The target is a bacterial DUF86 domain-containing protein.

Target sequence: MKDLLCEYYKNLVQSIQWLEKSFQRCQGIAPDSEENIEKLETFAARFSRSVDILINKFLRSLDLAELESVERRLDSVIRAEKRGFVENYEELIELKNLRNELAHEYLEELFLQKIALVEEYSKKLFQIVQRIDWYMKNSNFCE

Starting nanobody, numbered sequentially like the target: QVQLQESGGGLVQAGGSLRLSCAASGNIDDVFFMGWYRQAPGKEREFVAAIGIFGSTIYADSVKGRFTISRDNAKNTVYLQMNSLKPEDTAVYYCASDDEKYWGQGTQVTVSS

Co-folded model of the target and the binder:
């Protein structure tokens, strides 16, 4: 449990570092060339990967490592609020919803509208992972 | 409101080194990248380097391999180590946030031949 938790924590941080690069590279670009569209698609893909690691892997593994029950649906998301990772657990639901929408979106006008949300929600994701990083460094899970 | 304060500029011989610092204060919770821009007289302001809170870095091609950006999150301070300085590096260097919303006042770097 703790070895898997530490692996997911490291994977989460690494995925955020890649997301940071796309966030910076995509500042102020328009989808007016194949190169720019590829950058924006990479940005969305990195956002989606980070959300997946956070919600489906890290938070669940943290619950198991702290001997919390995982039979209750949504408990890991609600518990993240109690741990102080988010102000409101619905922020995590919003991240997951956007990731799911990106998985079904084609390169069209709706993709461009969702990219603005990816930028906004990436900022939320950075804040959440900062709080997680502080939490993990003040624990003894991953010495 | 975020306040950015640069320090460390000055006069240096070509081939020399300088280290710039940028300290951030105020409501910094929404500042995820900090970076450096520069402006030479009569030229447009240009990007130099940026660093994210998790350590990712981006450099302009003209400074790659000579400049290193680093960050101390405990002090909310970003550093730009400038090595192998050239006269064309002469400029006012500005610290800025990731969306160019907040800027420092600038610090002069002059590289003499």
């Amino acid at each position: 449990m703790k070895d898997l938790l530490c692996e997911y924590y490291k994977n989460l941080v690494q995925s955020i570092q890649w997301l940071e690069k796309s966030f910076q590279r995509c500042q102020g670009i328009a989808p007016d060339s194949e190169e720019n569209i590829e950058k924006l698609e990479t940005f969305a893909a990195r956002f989606s990967r980070s959300v997946d690691i956070l919600i489906n892997k890290f938070l669940r593994s943290l619950d198991l490592a702290e001997l919390e029950s995982v039979e209750r649906r949504l408990d890991s998301v609600i518990r993240a609020e109690k741990r102080g990772f988010v102000e409101n657990y619905e922020e995590l639901i919003e991240l997951k919803n956007l990731r799911n929408e990106l998985a079904h979106e084609y390169l069209e006008e709706l993709f461009l509208q969702k990219i603005a949300l990816v930028e906004e929600y990436s900022k939320k994701l950075f804040q959440i992972v900062q709080r997680i990083d502080w939490y993990m460094k003040n624990s003894n899970f991953c010495e | 409101q975020v306040q950015l304060q640069e320090s460390g500029g000055g006069l240096v011989q070509a081939g020399g080194s300088l280290r710039l610092s940028c300290a951030a204060s105020g409501n910094i919770d929404d500042v995820f990248f900090m970076g450096w821009y520069r402006q030479a007289p009569g030229k447009e302001r240009e990007f130099v380097a940026a660093i994210g809170i998790f350590g990712s870095t981006i450099y302009a091609d003209s400074v790659k391999g000579r400049f290193t950006i680093s960050r101390d999150n405990a002090k909310n301070t970003v550093y730009l180590q400038m090595n192998s300085l050239k006269p064309e590096d002469t400029a006012v260097y500005y610290c800025a946030s990731d969306d160019e919303k907040y800027w420092g006042q600038g610090t002069q770097v002059t590289v003499s031949s």

All structures and binding effects described here are computed predictions, not laboratory measurements.

Q: The starting nanobody is the first parent. Its Phe54 rests against target Ile16, Glu20, Phe126, Val129 and Gln130, Ser56 hydrogen-bonds to target Glu20, and Asp98 grazes target Gln24 and Gln27. What does F54M/S56I/D98G do?

A: Predicted binding is weaker, and the mutant has no reliable placement on the target. Losing the serine hydroxyl or reshaping the hydrophobic contact at 54 could be responsible, but the effects cannot be separated.

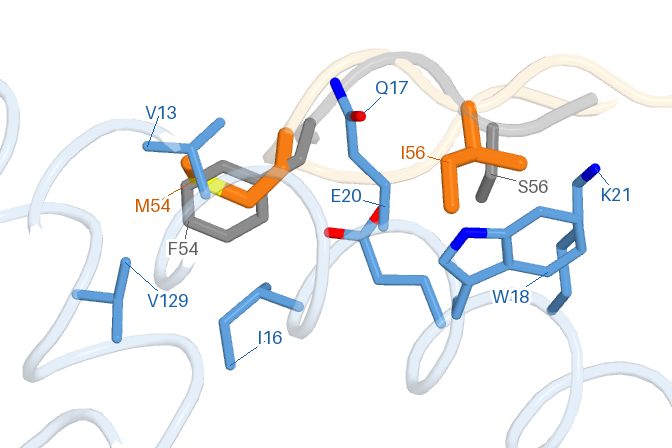
F54M and S56I near target Ile16, Glu20 and Lys21, with old side chains gray, new ones orange and target residues blue. These views use one predicted model apiece and draw its polar contacts as dashes; the description keeps to bonds found in a majority of the models.

Q: In CDR1, Phe33 lies against target Glu20, Phe23 and Gln24. How does F33R fare?

A: It underperforms in silico, with no dependable binding mode. Although Glu20 offers an opposite charge, a long, charged arginine probably fits poorly beside the ring of Phe23.

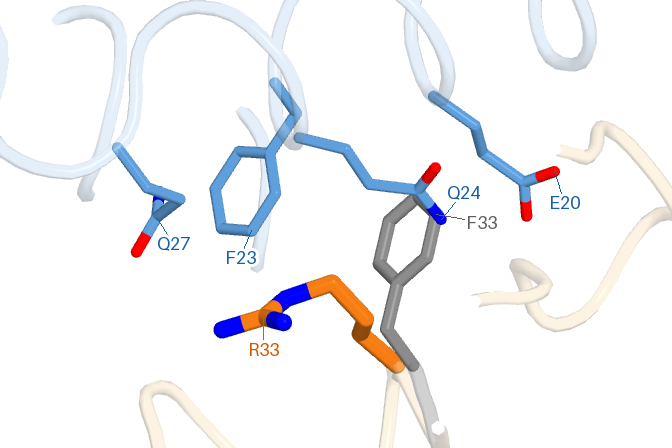
F33R beside target Glu20, Phe23 and Gln24.

Q: Besides Phe33, the parent uses Ile53 to touch target Gln130 and Ile58 to touch target Gln24 and Arg25. What follows from F33G/I53L/I58Y?

A: The mutant binds more weakly in the prediction, and its position is uncertain. Removing a ring while reshaping two CDR2 side chains may disturb the fit, though no single substitution can be blamed.

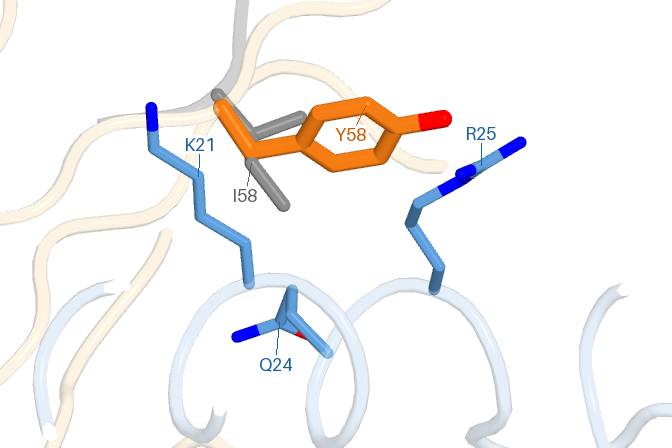
I58Y near target Lys21, Gln24 and Arg25.

Q: Phe33, Ile53 and Phe54 form a hydrophobic group around target Glu20, with Phe54 also reaching target Ile16 and Val129. What about F33L/I53S/F54V?

A: Predicted binding is much weaker, and no convincing complex emerges. All three side chains shrink and one turns polar, which plausibly leaves too little nonpolar surface against the target's helices.

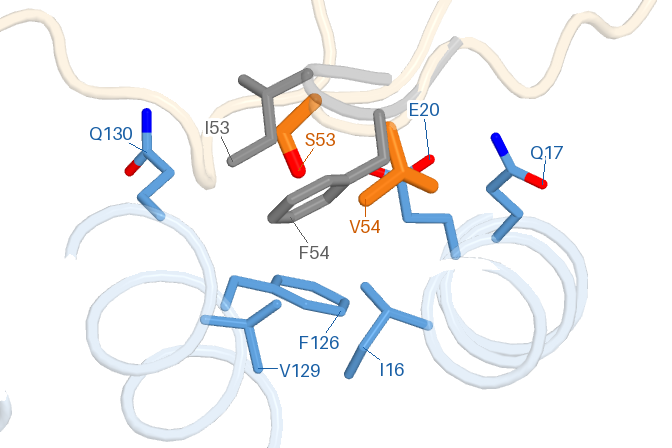
F54V and I53S overlaid on the parent's pose, near target Ile16, Glu20 and Gln130.

Q: Phe33, Ile58 and, marginally, Asp98 all meet target Gln24. How does F33L/I58N/D98E compare?

A: It underperforms by a wide margin in silico and finds no clear docking position. Less hydrophobic contact and a longer acidic side chain may both count against it.

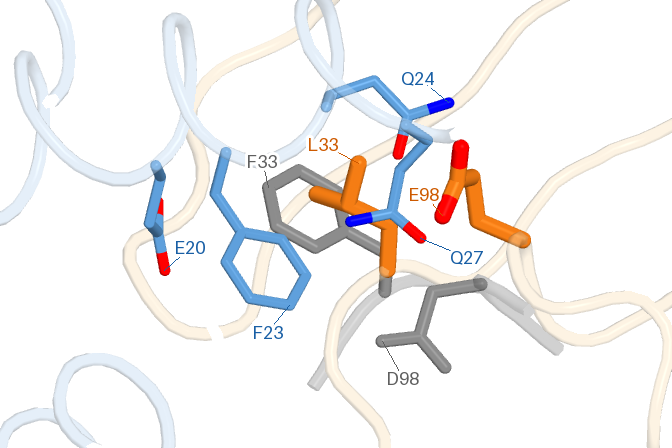
F33L and D98E overlaid on the parent's pose, near target Phe23, Gln24 and Gln27.

Q: Asp98, in CDR3, only brushes target Gln24 and Gln27. What does D98S do alone?

A: It outperforms the parent in silico. Ser98 hydrogen-bonds to Gln24, so a small neutral hydroxyl seems to suit this uncharged patch better than a carboxylate. This mutant becomes the parent.

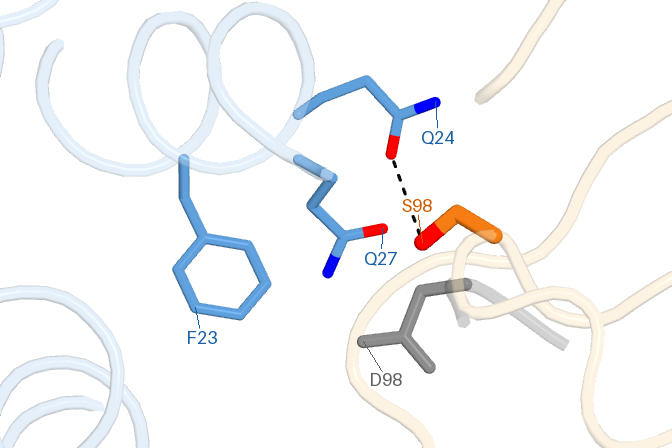
D98S beside target Phe23, Gln24 and Gln27.

Q: Ser98 now bonds to target Gln24, Ser56 bonds to target Glu20, and Phe33 covers target Phe23. What is the effect of F33G/S56E/S98T?

A: Predicted binding is weaker. Glu56 forms a salt bridge with target Lys21, but the bonds from 56 to Glu20 vanish, Thr98 only skims Gln24, and Gly33 makes no lasting contact. Binder Phe54 also leaves Glu20 and Phe126 for target Val13 and Asp133. The new salt bridge apparently cannot make up for the lost hydrogen bonds and packing.

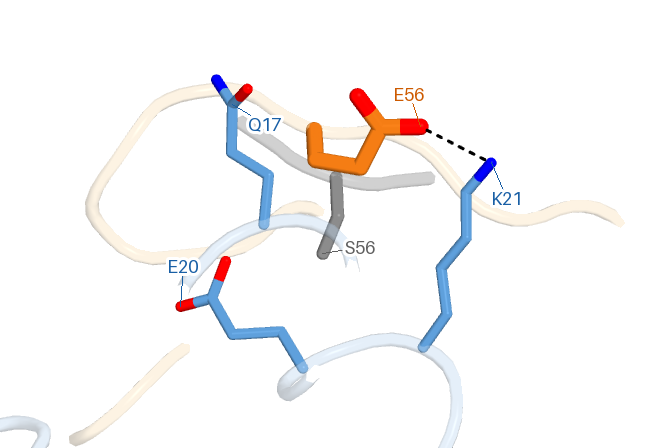
S56E near target Gln17, Glu20 and Lys21.

Q: Phe54 sits among target Ile16, Phe126 and Val129, its backbone bonding to target Gln17 and Glu20. What happens with F54I?

A: Predicted binding is essentially unchanged, and the parent stays. Ile54 keeps the backbone bonds and most of the packing, while binder Ile53 shifts from target Gln130 to cover Phe126. An aromatic ring therefore seems unnecessary at 54.

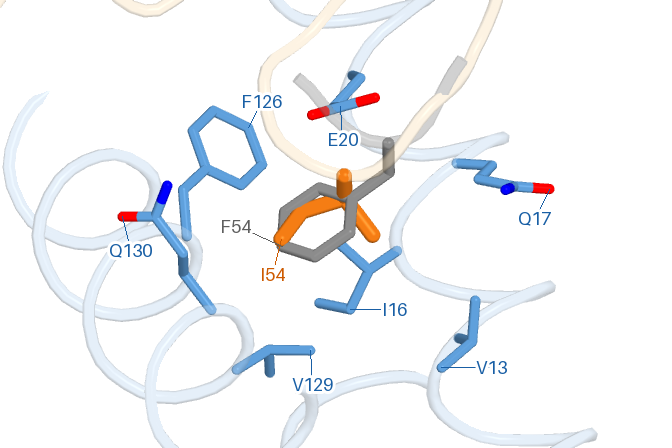
F54I among target Ile16, Glu20, Phe126 and Val129.

Q: Asp30 hardly reaches target Gln127, Phe54 fills the patch around target Ile16, and Ser56 contacts target Gln17, Glu20 and Lys21. How does D30S/F54L/S56G perform?

A: Predicted binding is stronger, and all three substitutions are carried forward. Leu54 nestles against target Ile16, Val129, Gln130 and Asp133, while Ser30 has no stable contact. Gly56 keeps its backbone bond to Glu20, and binder Gly55 adds another. The smaller residues may let the loop settle closer around that glutamate, although the credit cannot be divided.

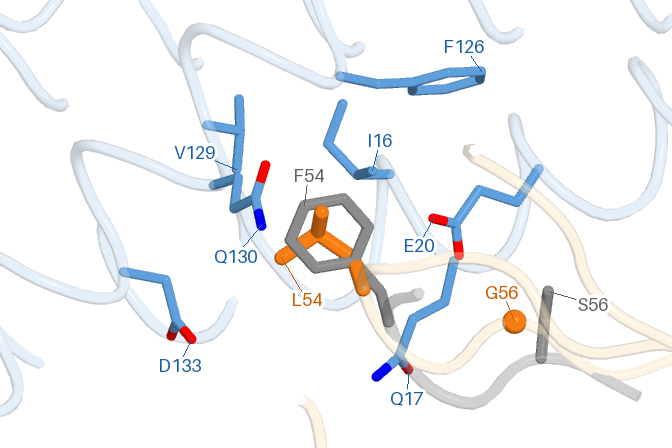
F54L and S56G near target Ile16, Glu20, Val129 and Asp133.

Q: Ile53 leans on target Gln130 and bonds through its backbone to target Glu20. What does I53D bring?

A: The mutant falls far below the parent in silico, with no trustworthy pose. Aspartate removes hydrophobic contact and puts a negative charge near Glu20, which probably repels it.

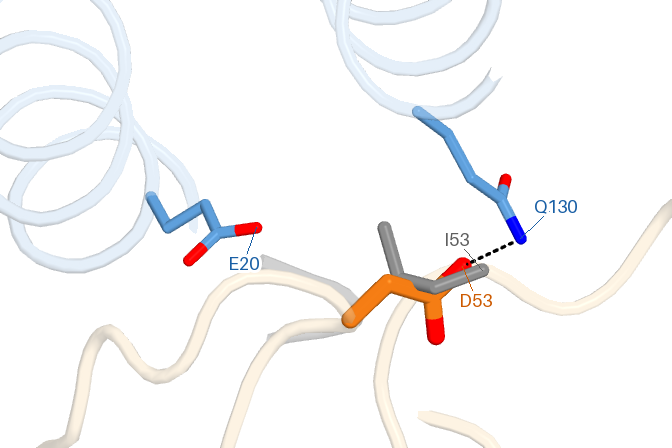
I53D beside target Glu20 and Gln130.

Q: Phe33 now touches target Glu20, Phe23 and Phe126, while Glu100 and Lys101 in CDR3 have no persistent partner. What comes of F33G/E100R/K101D?

A: It outperforms in silico and becomes the parent. Arg100 lies along target Gln27 and hydrogen-bonds to its backbone, whereas Gly33 and Asp101 make no regular contact. Framework residues Tyr37 and Phe47 engage target Gln24, and binder Ile53 gains Phe126. Removing the ring may let these surfaces approach, but Gly33 also appeared in two weaker mutants, so any benefit probably depends on its companions.

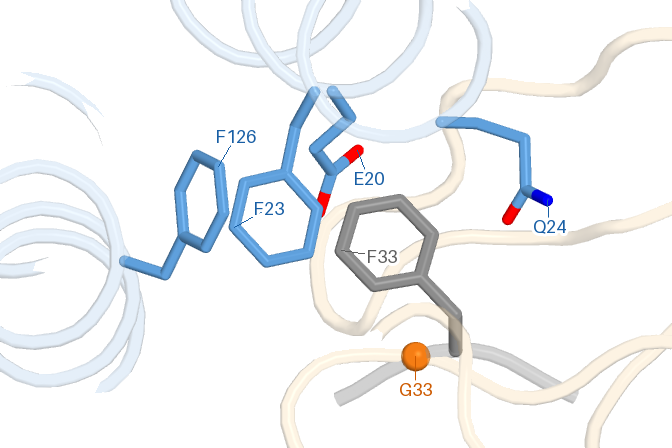
F33G near target Glu20, Phe23, Gln24 and Phe126.

Q: Phe32 is pressed against target Lys123, Phe126 and Gln127. What is predicted for F32W?

A: Binding is much weaker in the model, and the nanobody cannot be placed with confidence. Tryptophan is still aromatic, so its larger ring system likely overfills the space.

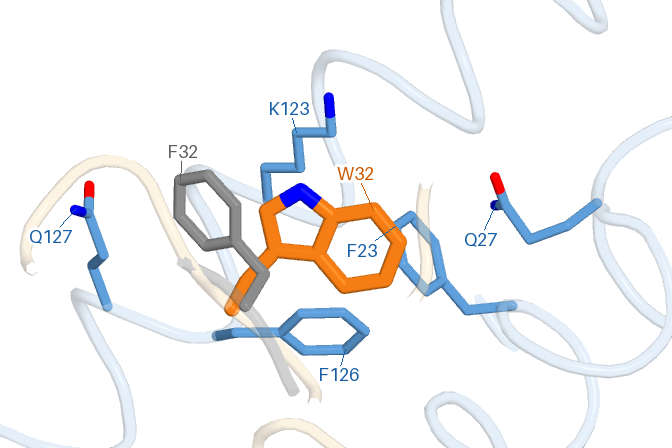
F32W overlaid on the parent's pose, near target Lys123, Phe126 and Gln127.

Q: Ile53 covers target Phe126 and Gln130, Leu54 meets target Ile16 and Val129, and Asp99 forms a salt bridge with target Lys123. How does I53R/L54N/D99S do?

A: It underperforms heavily in silico, without a settled pose. Two hydrophobic residues turn polar and the salt bridge loses its acid, and any of these changes could explain the drop.

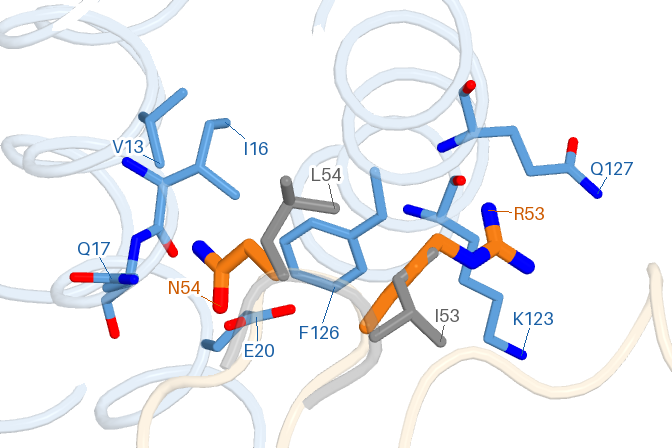
L54N and I53R overlaid on the parent's pose, near target Ile16, Glu20 and Phe126.

Q: Phe32 rests on target Phe126, Gly52 just reaches target Glu20, and Ser98 contacts target Phe23 and Gln24. Where does F32V/G52K/S98D lead?

A: Predicted binding is weaker, and the nanobody docks differently. Val32 now meets target Gln17 and Lys21. Lys52 pairs with target Asp133 and Asp98 with target Lys137, but each also lies near a like charge, which may offset those salt bridges.

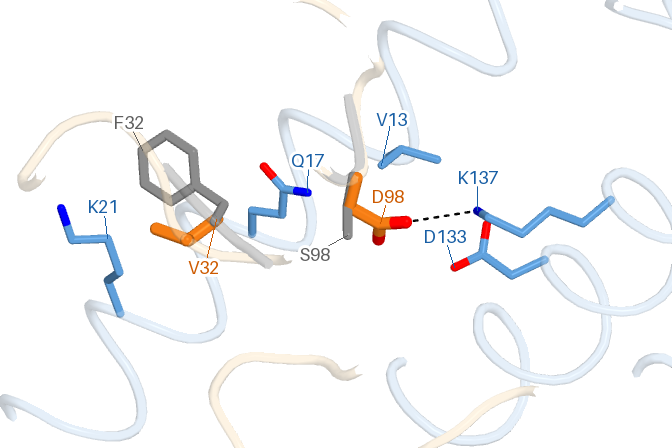
S98D and F32V with the parent overlaid on the new pose, near target Gln17, Lys21, Asp133 and Lys137.

Q: Gly52, with no side chain, has only a glancing contact with target Glu20. What does G52V do?

A: Predicted binding is far weaker, and no credible pose remains. A branched side chain may crowd Glu20, or the loop may need a backbone shape that favors glycine.

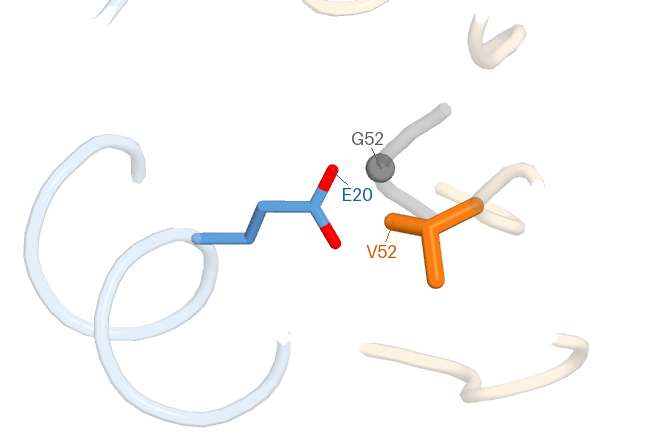
G52V beside target Glu20.

Q: G52K alone replaces the same glycine, next to the acidic target Glu20, with a basic residue. What is the result?

A: The mutant underperforms sharply in silico and has no well-defined position. Together with the valine result, this suggests that space or backbone shape matters more here than complementary charge.

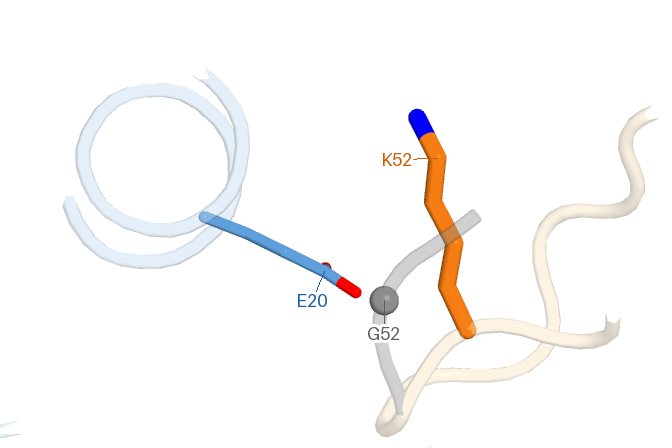
G52K beside target Glu20.

Q: Gly52 and Ile53 both border target Glu20, and Asp99 pairs with target Lys123. What about G52R/I53E/D99G?

A: Predicted binding is again much weaker, with the complex left unresolved. Bulk at 52 and an acid at 53 each resemble a substitution that hurts alone, so the cost of losing Asp99 remains unknown.

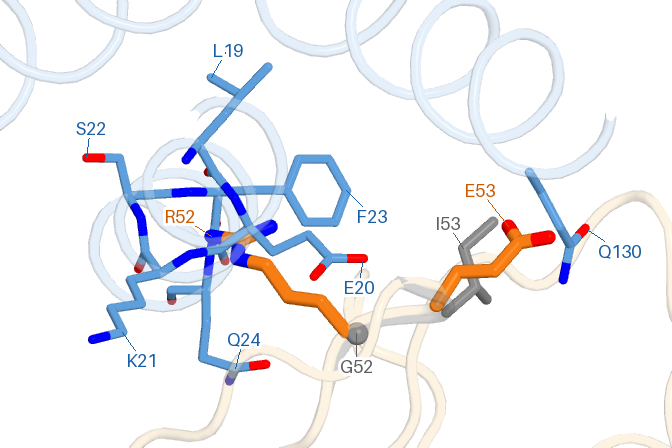
I53E and G52R overlaid on the parent's pose, near target Glu20, Phe23 and Gln130.

Q: Phe32 contacts target Lys123, Phe126 and Gln127, Leu54 sits by target Ile16, and Arg100 holds target Gln27. How does F32L/L54F/R100N fare?

A: It underperforms in silico. Phe54 keeps the leucine's contacts and adds target Glu20, but Leu32 touches only target Phe23 and Lys123, Asn100 scarcely reaches Gln27, and binder Ile53 loses Phe126. The thinner contact with Phe126 and Gln27 is a likely cause.

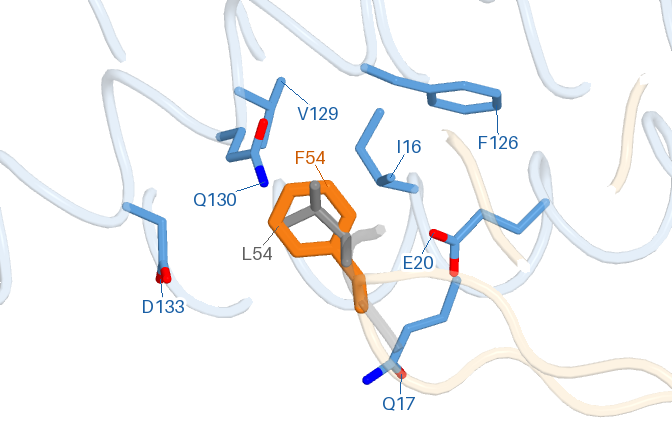
L54F among target Ile16, Glu20, Val129 and Asp133.

The best design overall carries D30S/F33G/F54L/S56G/D98S/E100R/K101D. Its predicted binding is much stronger than that of the starting nanobody, and its modelled interface is moderately confident.

Its sequence: QVQLQESGGGLVQAGGSLRLSCAASGNIDSVFGMGWYRQAPGKEREFVAAIGILGGTIYADSVKGRFTISRDNAKNTVYLQMNSLKPEDTAVYYCASSDRDYWGQGTQVTVSS

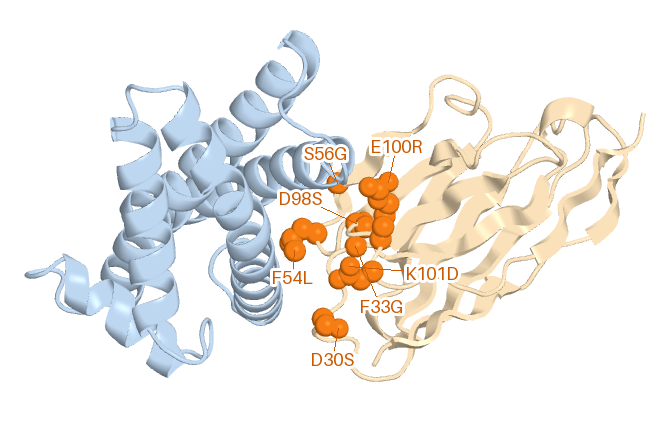
The whole final complex, with the target pale blue, the binder pale orange and side chains that differ from the start as orange spheres.

The predictions favor a compact CDR2 whose backbone, from 53 to 56, hydrogen-bonds to target Glu20, with glycine at 52 and, in the best design, at 55 and 56. They favor hydrophobic side chains against the target's helices: Phe32 and Ile53 on Phe126, and leucine at 54 by Ile16 and Val129, where isoleucine and phenylalanine also fit. Target Gln24 takes hydrogen bonds from binder Ser98 and Tyr37, with Phe47, Ala50 and Ile58 alongside. Binder Asp99 pairs with target Lys123 and Arg100 bonds to the Gln27 backbone, though neither is tested alone.

The predictions disfavor added bulk at 52, tryptophan at 32, arginine at 33 and an acid at 53 or 98. New salt bridges do not appear to repay the loss of close packing and hydrogen bonds around target Glu20 and Gln24.